# Nanobody substitutions against a 16SrIII single-stranded DNA-binding protein

This site on the single-stranded DNA-binding protein of 16SrIII mixes exposed aromatic and aliphatic side chains with acids and lysines, spread over a strand, a helix and adjoining loops. A binder has to cover the nonpolar surface while offering partners to any polar groups it removes from water. The binder here is a nanobody (VHH). All structures are models, and whether a substitution strengthens, weakens or maintains binding is decided by computation rather than measurement.

Target sequence: MINKVILVGRITKDPELYFINGNIPLVRFILAVNRNFINNEGDKEADFIRCVVWNKIAENLFKYVVKGSLIGVEGRIKVNVIDKDKEEKKFITEVQCQSIQYLDFKKEK

Starting nanobody: EVQLVESGGGLVQTGDSLRLSCAASGSSLSDALLAWFRQAPGKQRELVARVTPNGRISYADFAKVRFTISRDTAKQTVYLQMSSLRPEDTAVYYCAVFGPKDNYWGQGTQVTVSS

Folding the sequences together gives this model.
């Protein structure tokens, strides 16, 4: 079934690379995506989107991206259920990134 | 082809300092991201510090105050200066080079911090 997300935004912190289950590379990050309007106080608001990227794409993002880098994200929504015990259910929504476009060309030398 | 050899690990006491070194042979490090990672028993391998090809340095939160990454391009060597060591810093420390084509890892050096 159709499940597609396309975002352009800036990463909010320098990426940290982790290795899960032995050798699976992973980066989790927050993408700040500006809204197309200014609020009543004259400020431009942003949505802060939880993203996850795996494998070679994670290693490449770790190699090339710093705090504030502008990137394009193509991926899908993944919803995780925390606490499968019947007491409390929490739903964590993440964008599982399938491709990353590096859009910050001004930081050349 | 890059080969990495870590050194400088060992047994130290809480509060001590250590300097880890990573000697690289083969290709130049100028276009590579250089990093230190660590893995404590039963835990995931985690970033300690990195330096990008453009010279930008970043640290994991636990390392920001106490650890310093640096490089000596003339010697093709990467350093991790660790100060105010704590028992929770006990881990195998790995040097890593993320190059344009391939990534390379050292064999690791053990750091053990006793109470």
């Amino acid at each position: 079934m159709i499940n597609k997300v396309i975002l352009v935004g800036r990463i909010t912190k320098d990426p940290e690379l982790y290795f899960i289950n032995g050798n699976i590379p992973l980066v989790r990050f927050i993408l700040a995506v500006n809204r197309n309007f200014i609020n009543n106080e004259g400020d431009k608001e942003a949505d802060f989107i939880r993203c996850v990227v795996w494998n070679k794409i994670a290693e490449n993002l770790f190699k090339y991206v710093v705090k504030g880098s502008l990137i394009g994200v193509e991926g899908r929504i993944k919803v995780n259920v925390i606490d499968k015990d019947k007491e409390e259910k929490k739903f964590i929504t993440e964008v599982q990134c399938q491709s990353i476009q590096y859009l910050d060309f001004k930081k050349e030398k | 082809e890059v080969q990495l050899v870590e050194s400088g690990g060992g047994l130290v006491q809480t509060g001590d300092s250590l300097r880890l070194s990573c000697a690289a042979s083969g290709s130049s490090l100028s276009d590579a991201l250089l990093a230190w990672f660590r893995q404590a028993p039963g835990k995931q391998r985690e970033l300690v510090a990195r330096v990008t090809p453009n010279g930008r340095i970043s640290y994991a939160d636990f390392a920001k105050v106490r650890f310093t990454i640096s490089r000596d391009t003339a010697k093709q060597t990467v350093y991790l200066q660790m100060s105010s060591l704590r028992p929770e810093d006990t881990a195998v420390y790995y040097c890593a080079v993320f190059g344009p084509k391939d990534n390379y890892w050292g064999q690791g050096t053990q750091v053990t911090v006793s109470s």

Residues are numbered sequentially along each chain, not by an antibody scheme. In the starting model, nanobody framework residues F37, L47 and W105 together cover target L17, F19 and F62, and framework R45 makes a backbone hydrogen bond with target F19. CDR2 faces the loops bearing target D14 and V66, while CDR1 and CDR3 meet the helix bearing target E59, F62 and K63. Each design is made from and compared with the working design, the best sequence so far.

Design 1. S58R, in CDR2, is predicted to bind worse than the starting nanobody. The serine rests against target D14, and the arginine forms a salt bridge with it, while nanobody D102 gains another with target K56. However, framework Q44, R45 and E46 lose contacts with target I20, F19 and Y18, including the backbone hydrogen bond. The longer side chain may shift the nanobody away from this strand, and S58 is retained.

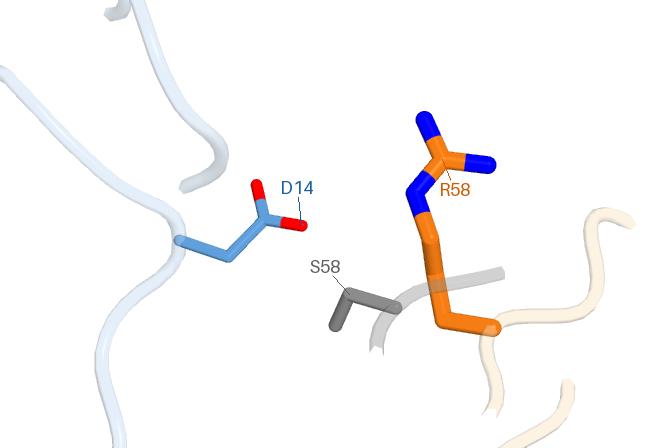
S58R beside target D14, with the old side chain in gray, the new one in orange and the target in blue. Only one of the repeated predictions is pictured each time, with dashes for its possible hydrogen bonds; the text follows the consensus of the predictions, so the two can differ.

Design 2. K101G, in CDR3, scores about level with the working design. The lysine has no persistent contact with the target, and the glycine only grazes target K56 and K63. This side chain appears to contribute little to the interface, and the substitution is not carried forward.

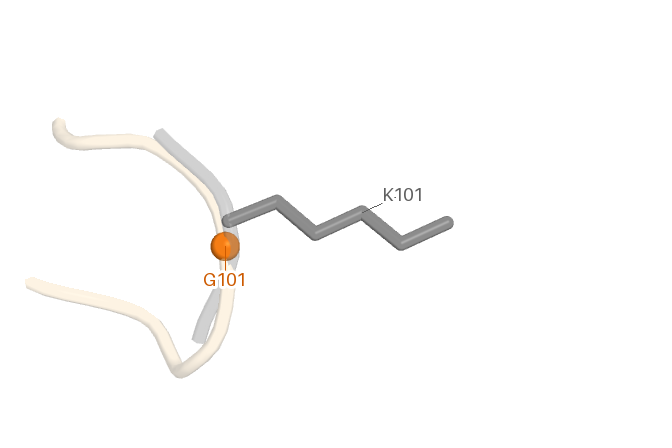
K101G, with no target residue near enough to be drawn.

Design 3. R50I/N54D, both in CDR2, ranks far worse and is discarded. R50 forms a salt bridge with target D14, lies against P15 and F62, and hydrogen-bonds to the target backbone at F62 and V65, whereas N54 merely brushes target K107. The variant cannot be placed reliably on the target. Isoleucine can make none of the arginine's polar interactions, which is a plausible cause, but this design does not separate the two substitutions.

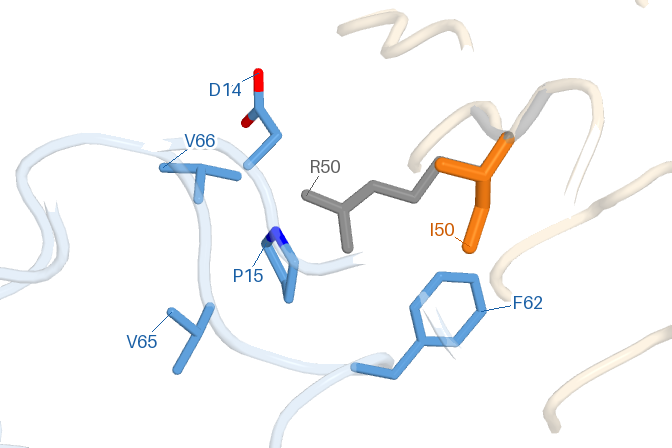
R50I overlaid on the earlier design's pose, with target D14, P15, F62, V65 and V66.

Design 4. N103G, in CDR3, is predicted to bind more weakly. The asparagine's hydrogen bond to target E59 disappears, and glycine makes no lasting contact in its place. The framework also loses its packing against target Y18 and I20 and its backbone bond to F19. Removing a polar anchor and adding flexibility may loosen the nanobody's seating, so N103 stays.

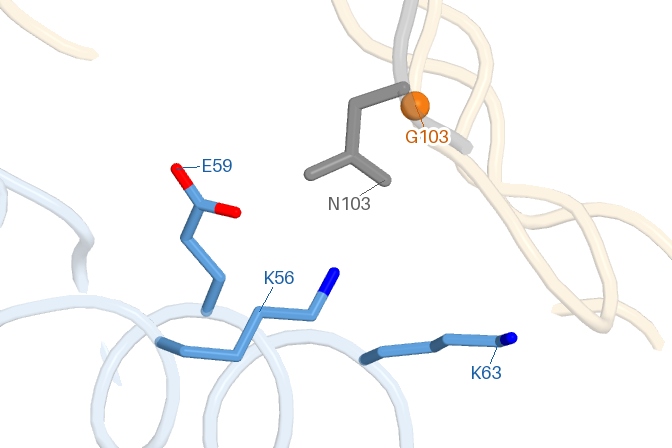
N103G with target K56, E59 and K63.

Design 5. L33V, in CDR1, is predicted to bind better. Leucine touches target F62 and K63, while valine in this model keeps only the contact with K63. No new interaction accounts for the gain, although a compact, beta-branched side chain may fit more easily against the helix. The V33 variant becomes the working design.

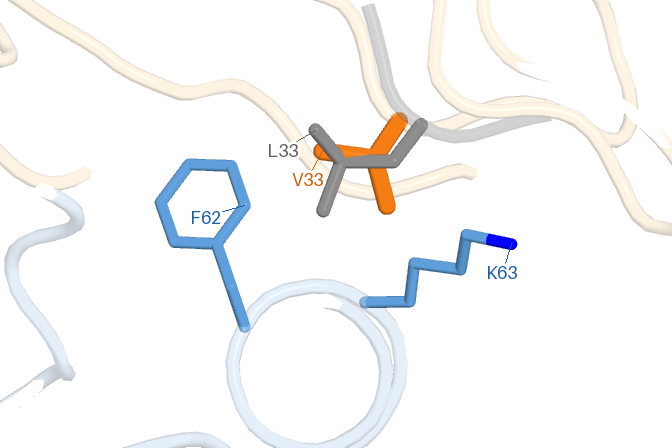
L33V next to target F62 and K63.

Design 6. R50W, in CDR2, scores far below the new working design. No dependable binding geometry emerges, and the substitution is rejected. Tryptophan could in principle pack against target P15 and F62, but it has no charge to pair with D14. Its rigid ring also seems unlikely to reproduce the arginine's hydrogen bonds to the target backbone.

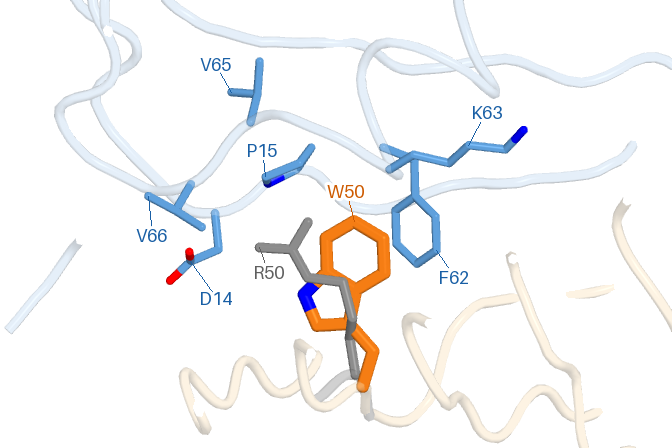
R50W superimposed on the earlier design's pose, among target D14, P15, F62, K63, V65 and V66.

Design 7. R50M is predicted to bind far more weakly. The modelled complex is too uncertain to assign contacts. Methionine is long and flexible like arginine, but it can neither pair with target D14 nor donate side-chain hydrogen bonds to the target backbone at F62 and V65. This points to the guanidinium group as the important feature, and R50 is kept.

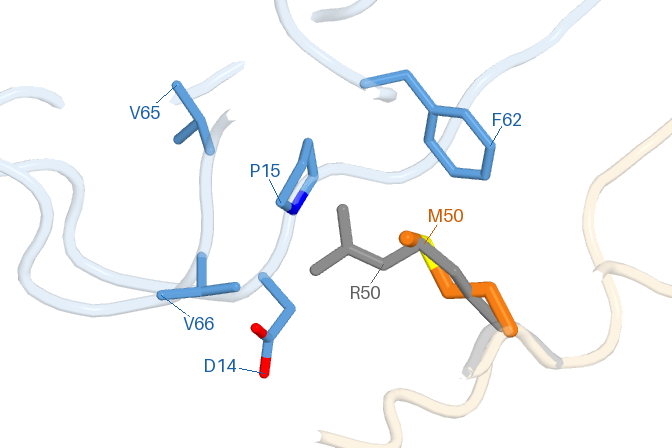
R50M placed on the earlier design's pose, with target D14, P15, F62, V65 and V66.

Design 8. V33M, in CDR1, ranks worse than the working design. The side chain exchanges contact with target K63 for contact with F62, and nanobody R45 loses its backbone hydrogen bond to target F19. Since valine outranks both leucine and methionine, a short side chain probably lets the rest of the interface settle more closely. V33 remains.

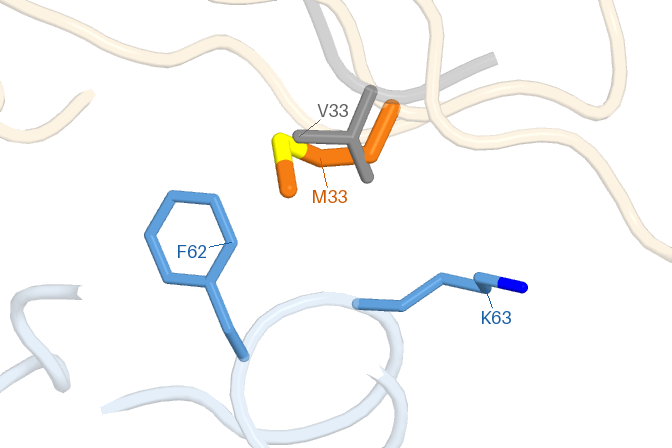
V33M beside target F62 and K63.

Design 9. S58D, in CDR2, is predicted to bind far worse. The variant has no well-defined position on the target and is set aside. Because the serine lies against target D14, an aspartate here would bring two negative charges together near the salt bridges made by nanobody R50 and R56. Repulsion is therefore a likely explanation.

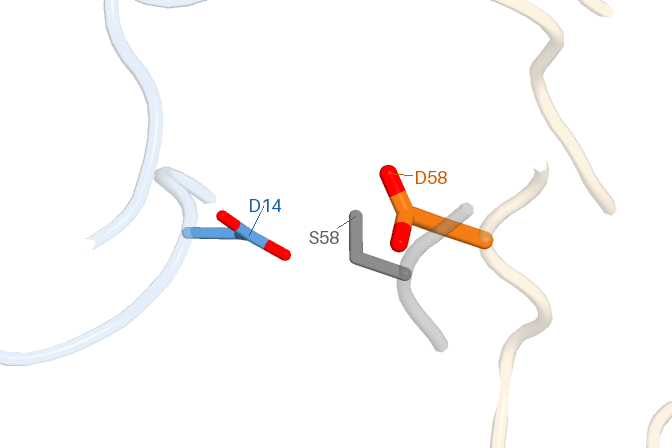
S58D with target D14.

Design 10. A35L/S58N, in CDR1 and CDR2 respectively, scores below the working design. Residue 35 only skims target F62 as either alanine or leucine, and N58 gives up the serine's contact with target D14. Nanobody R45, F98 and D102 gain contacts with target N23, E59 and K56, but the framework loses the packing of F37 on target F62, that of Q44 on target I20, and the backbone bond to target F19. The pattern suggests a shifted interface that cannot be assigned to either substitution alone, and neither is kept.

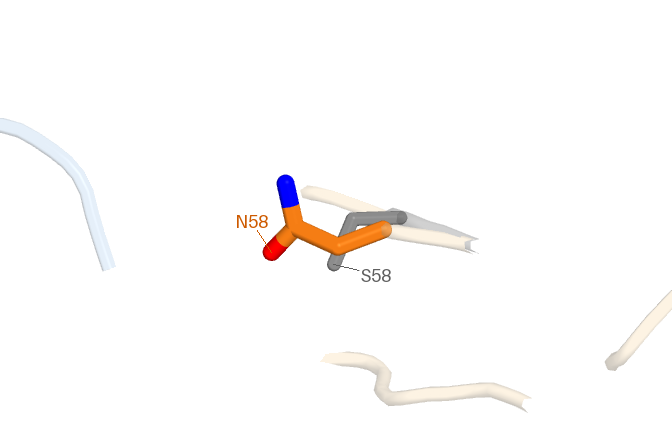
S58N with the old binder overlaid on the new pose and no target residue close enough to be drawn.

Design 11. R50F, in CDR2, ranks far worse. The prediction does not settle on a bound arrangement, and the working design is unchanged. A phenyl ring offers nonpolar surface to target P15 and F62 but nothing to D14 or the backbone carbonyls. As with tryptophan, aromatic bulk appears unable to replace the arginine's polar network.

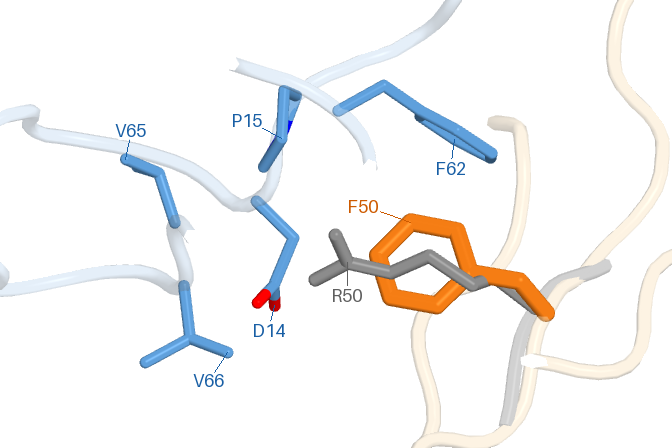
R50F overlaid on the earlier design's pose, near target D14, P15, F62, V65 and V66.

Design 12. With F98Q, in CDR3, the nanobody is predicted to bind far more weakly. The phenylalanine sits against target L17, F62 and K63, bridging the strand and the helix, and the glutamine variant yields no trustworthy complex. A flexible polar amide probably covers this hydrophobic center poorly. F98 is retained.

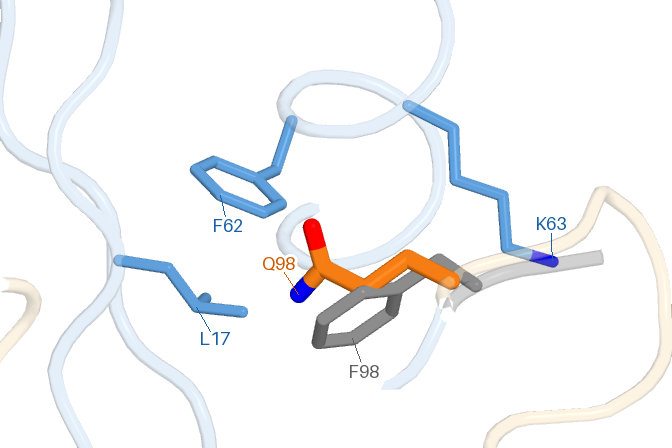
F98Q superimposed on the earlier design's pose, with target L17, F62 and K63.

Design 13. N103Y, in CDR3, scores far below the working design. In that design the asparagine hydrogen-bonds to both target E59 and K63, whereas the placement of the tyrosine variant is unresolved. A large, rigid ring may be unable to present its hydroxyl to these residues without disturbing its neighbors. The substitution is dropped.

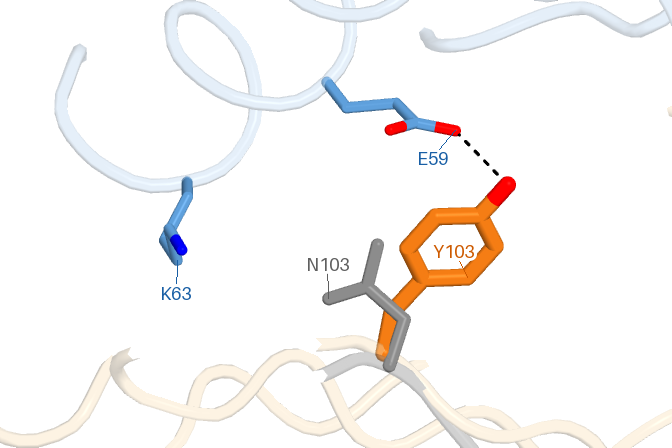
N103Y beside target E59 and K63.

Design 14. R56H, in CDR2, is predicted to bind more tightly. The arginine's salt bridge with target D14 gives way to a hydrogen bond and packing against the same residue, and contact with target V66 persists. With nanobody R50 already pairing with that aspartate, a polar ring may be more useful here than another positive charge. H56 joins V33 in the working design.

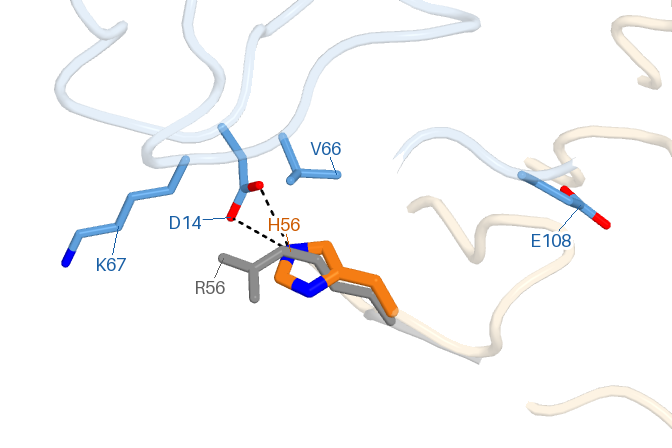
R56H with target D14, V66, K67 and E108.

Design 15. R50L is predicted to bind far worse than the updated working design. No reliable interface is obtained, and R50 stays. Leucine, like the other nonpolar replacements, cannot supply the salt bridge to target D14 or the hydrogen bonds to the target backbone. Nanobody H56 apparently does not compensate for their loss.

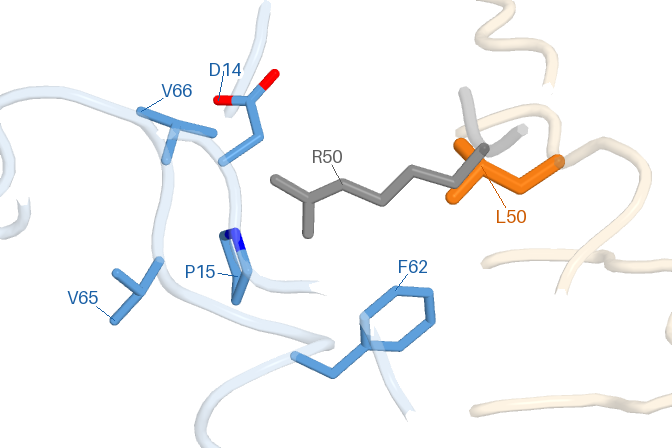
R50L among target D14, P15, F62, V65 and V66.

Design 16. G99E, in CDR3, ranks about the same as the working design. Both residues hydrogen-bond to target K63 through the nanobody backbone, and the glutamate side chain adds no contact. An interaction made by the main chain plausibly explains this tolerance. G99 is left in place.

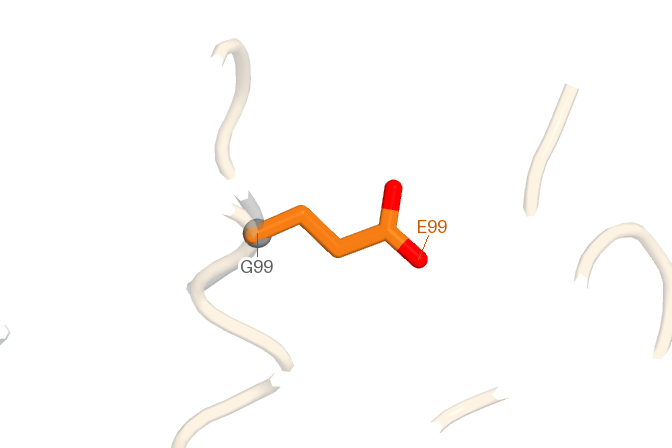
G99E, with no target residue close enough to appear.

Design 17. H56Y/N103R, in CDR2 and CDR3, scores above the working design. Y56 preserves the histidine's hydrogen bond to target D14 and its packing against D14 and V66. R103 replaces the asparagine's hydrogen bonds to target E59 and K63 with a salt bridge to E59, and it lies against both E59 and F19. Elsewhere, nanobody D61 gains a salt bridge with target K13 and a backbone hydrogen bond to target E16, and nanobody F98 gains packing against target F19 as nanobody R45 loses it. The contacts change more at position 103 than at 56, but neither substitution is tested alone, so the gain belongs to the pair. Both are carried forward.

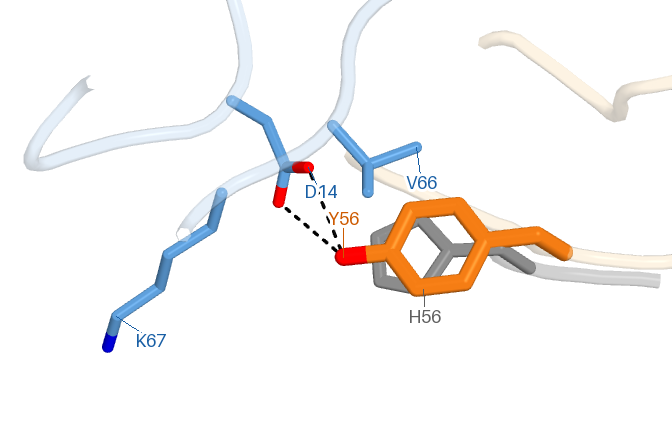
H56Y with target D14, V66 and K67.

Design 18. R103Y, in CDR3, is predicted to bind far more weakly. Tyrosine still touches and hydrogen-bonds to target E59, but the salt bridge and the contact with target F19 are gone. Nanobody L47 and D61 lose backbone hydrogen bonds to target L17 and E16, and nanobody F98 parts from target F19. Tyrosine also ranks far below neutral asparagine here, so its shape probably matters as well as the missing charge. R103 is retained.

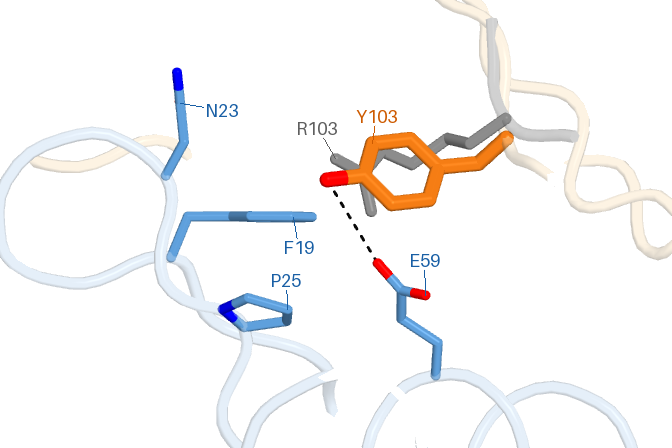
R103Y with target F19, N23, P25 and E59.

The best sequence overall is design 17, which carries L33V/R56Y/N103R relative to the starting nanobody. It ranks far better than the start, and its interface is modelled with confidence.

Final nanobody: EVQLVESGGGLVQTGDSLRLSCAASGSSLSDAVLAWFRQAPGKQRELVARVTPNGYISYADFAKVRFTISRDTAKQTVYLQMSSLRPEDTAVYYCAVFGPKDRYWGQGTQVTVSS

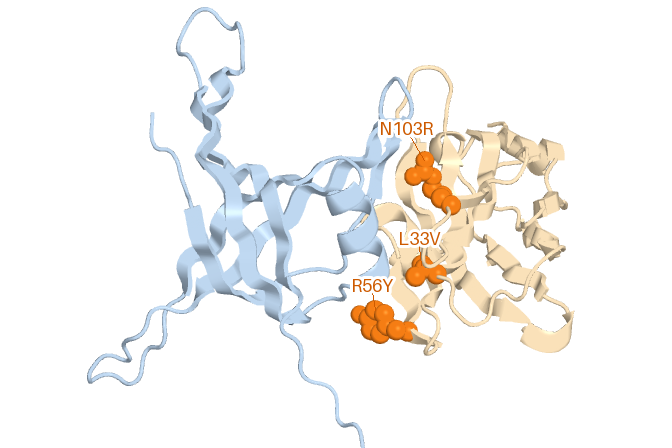
The final complex, with the target in pale blue, the nanobody in pale orange and the side chains that differ from the start as orange spheres.

The predictions favor a binder that covers target L17, F19 and F62 with nonpolar side chains and pairs the flanking acids, D14 and E59, with arginines. Nanobody F98 supplies that cover together with framework F37, L47 and W105, although those framework positions are not varied. Position 50 calls for arginine, which engages both target D14 and the target backbone at F62 and V65. A hydrogen-bonding ring suits position 56, against target D14 and V66, and compact valine suits position 33. Position 103 favors a nonaromatic polar partner for target E59, with arginine ranking best in combination with nanobody Y56. Positions 99 and 101 tolerate the substitutions tried but gain nothing from them.

The predictions disfavor nonpolar or aromatic residues at nanobody position 50, glutamine at 98, glycine or tyrosine at 103, and longer side chains at 33. Position 58 is best left as serine, and an acid there is especially costly. They also favor preserving the framework's backbone pairing with the target strand at L17 and F19, since designs that lose these bonds rank worse even when they gain salt bridges elsewhere.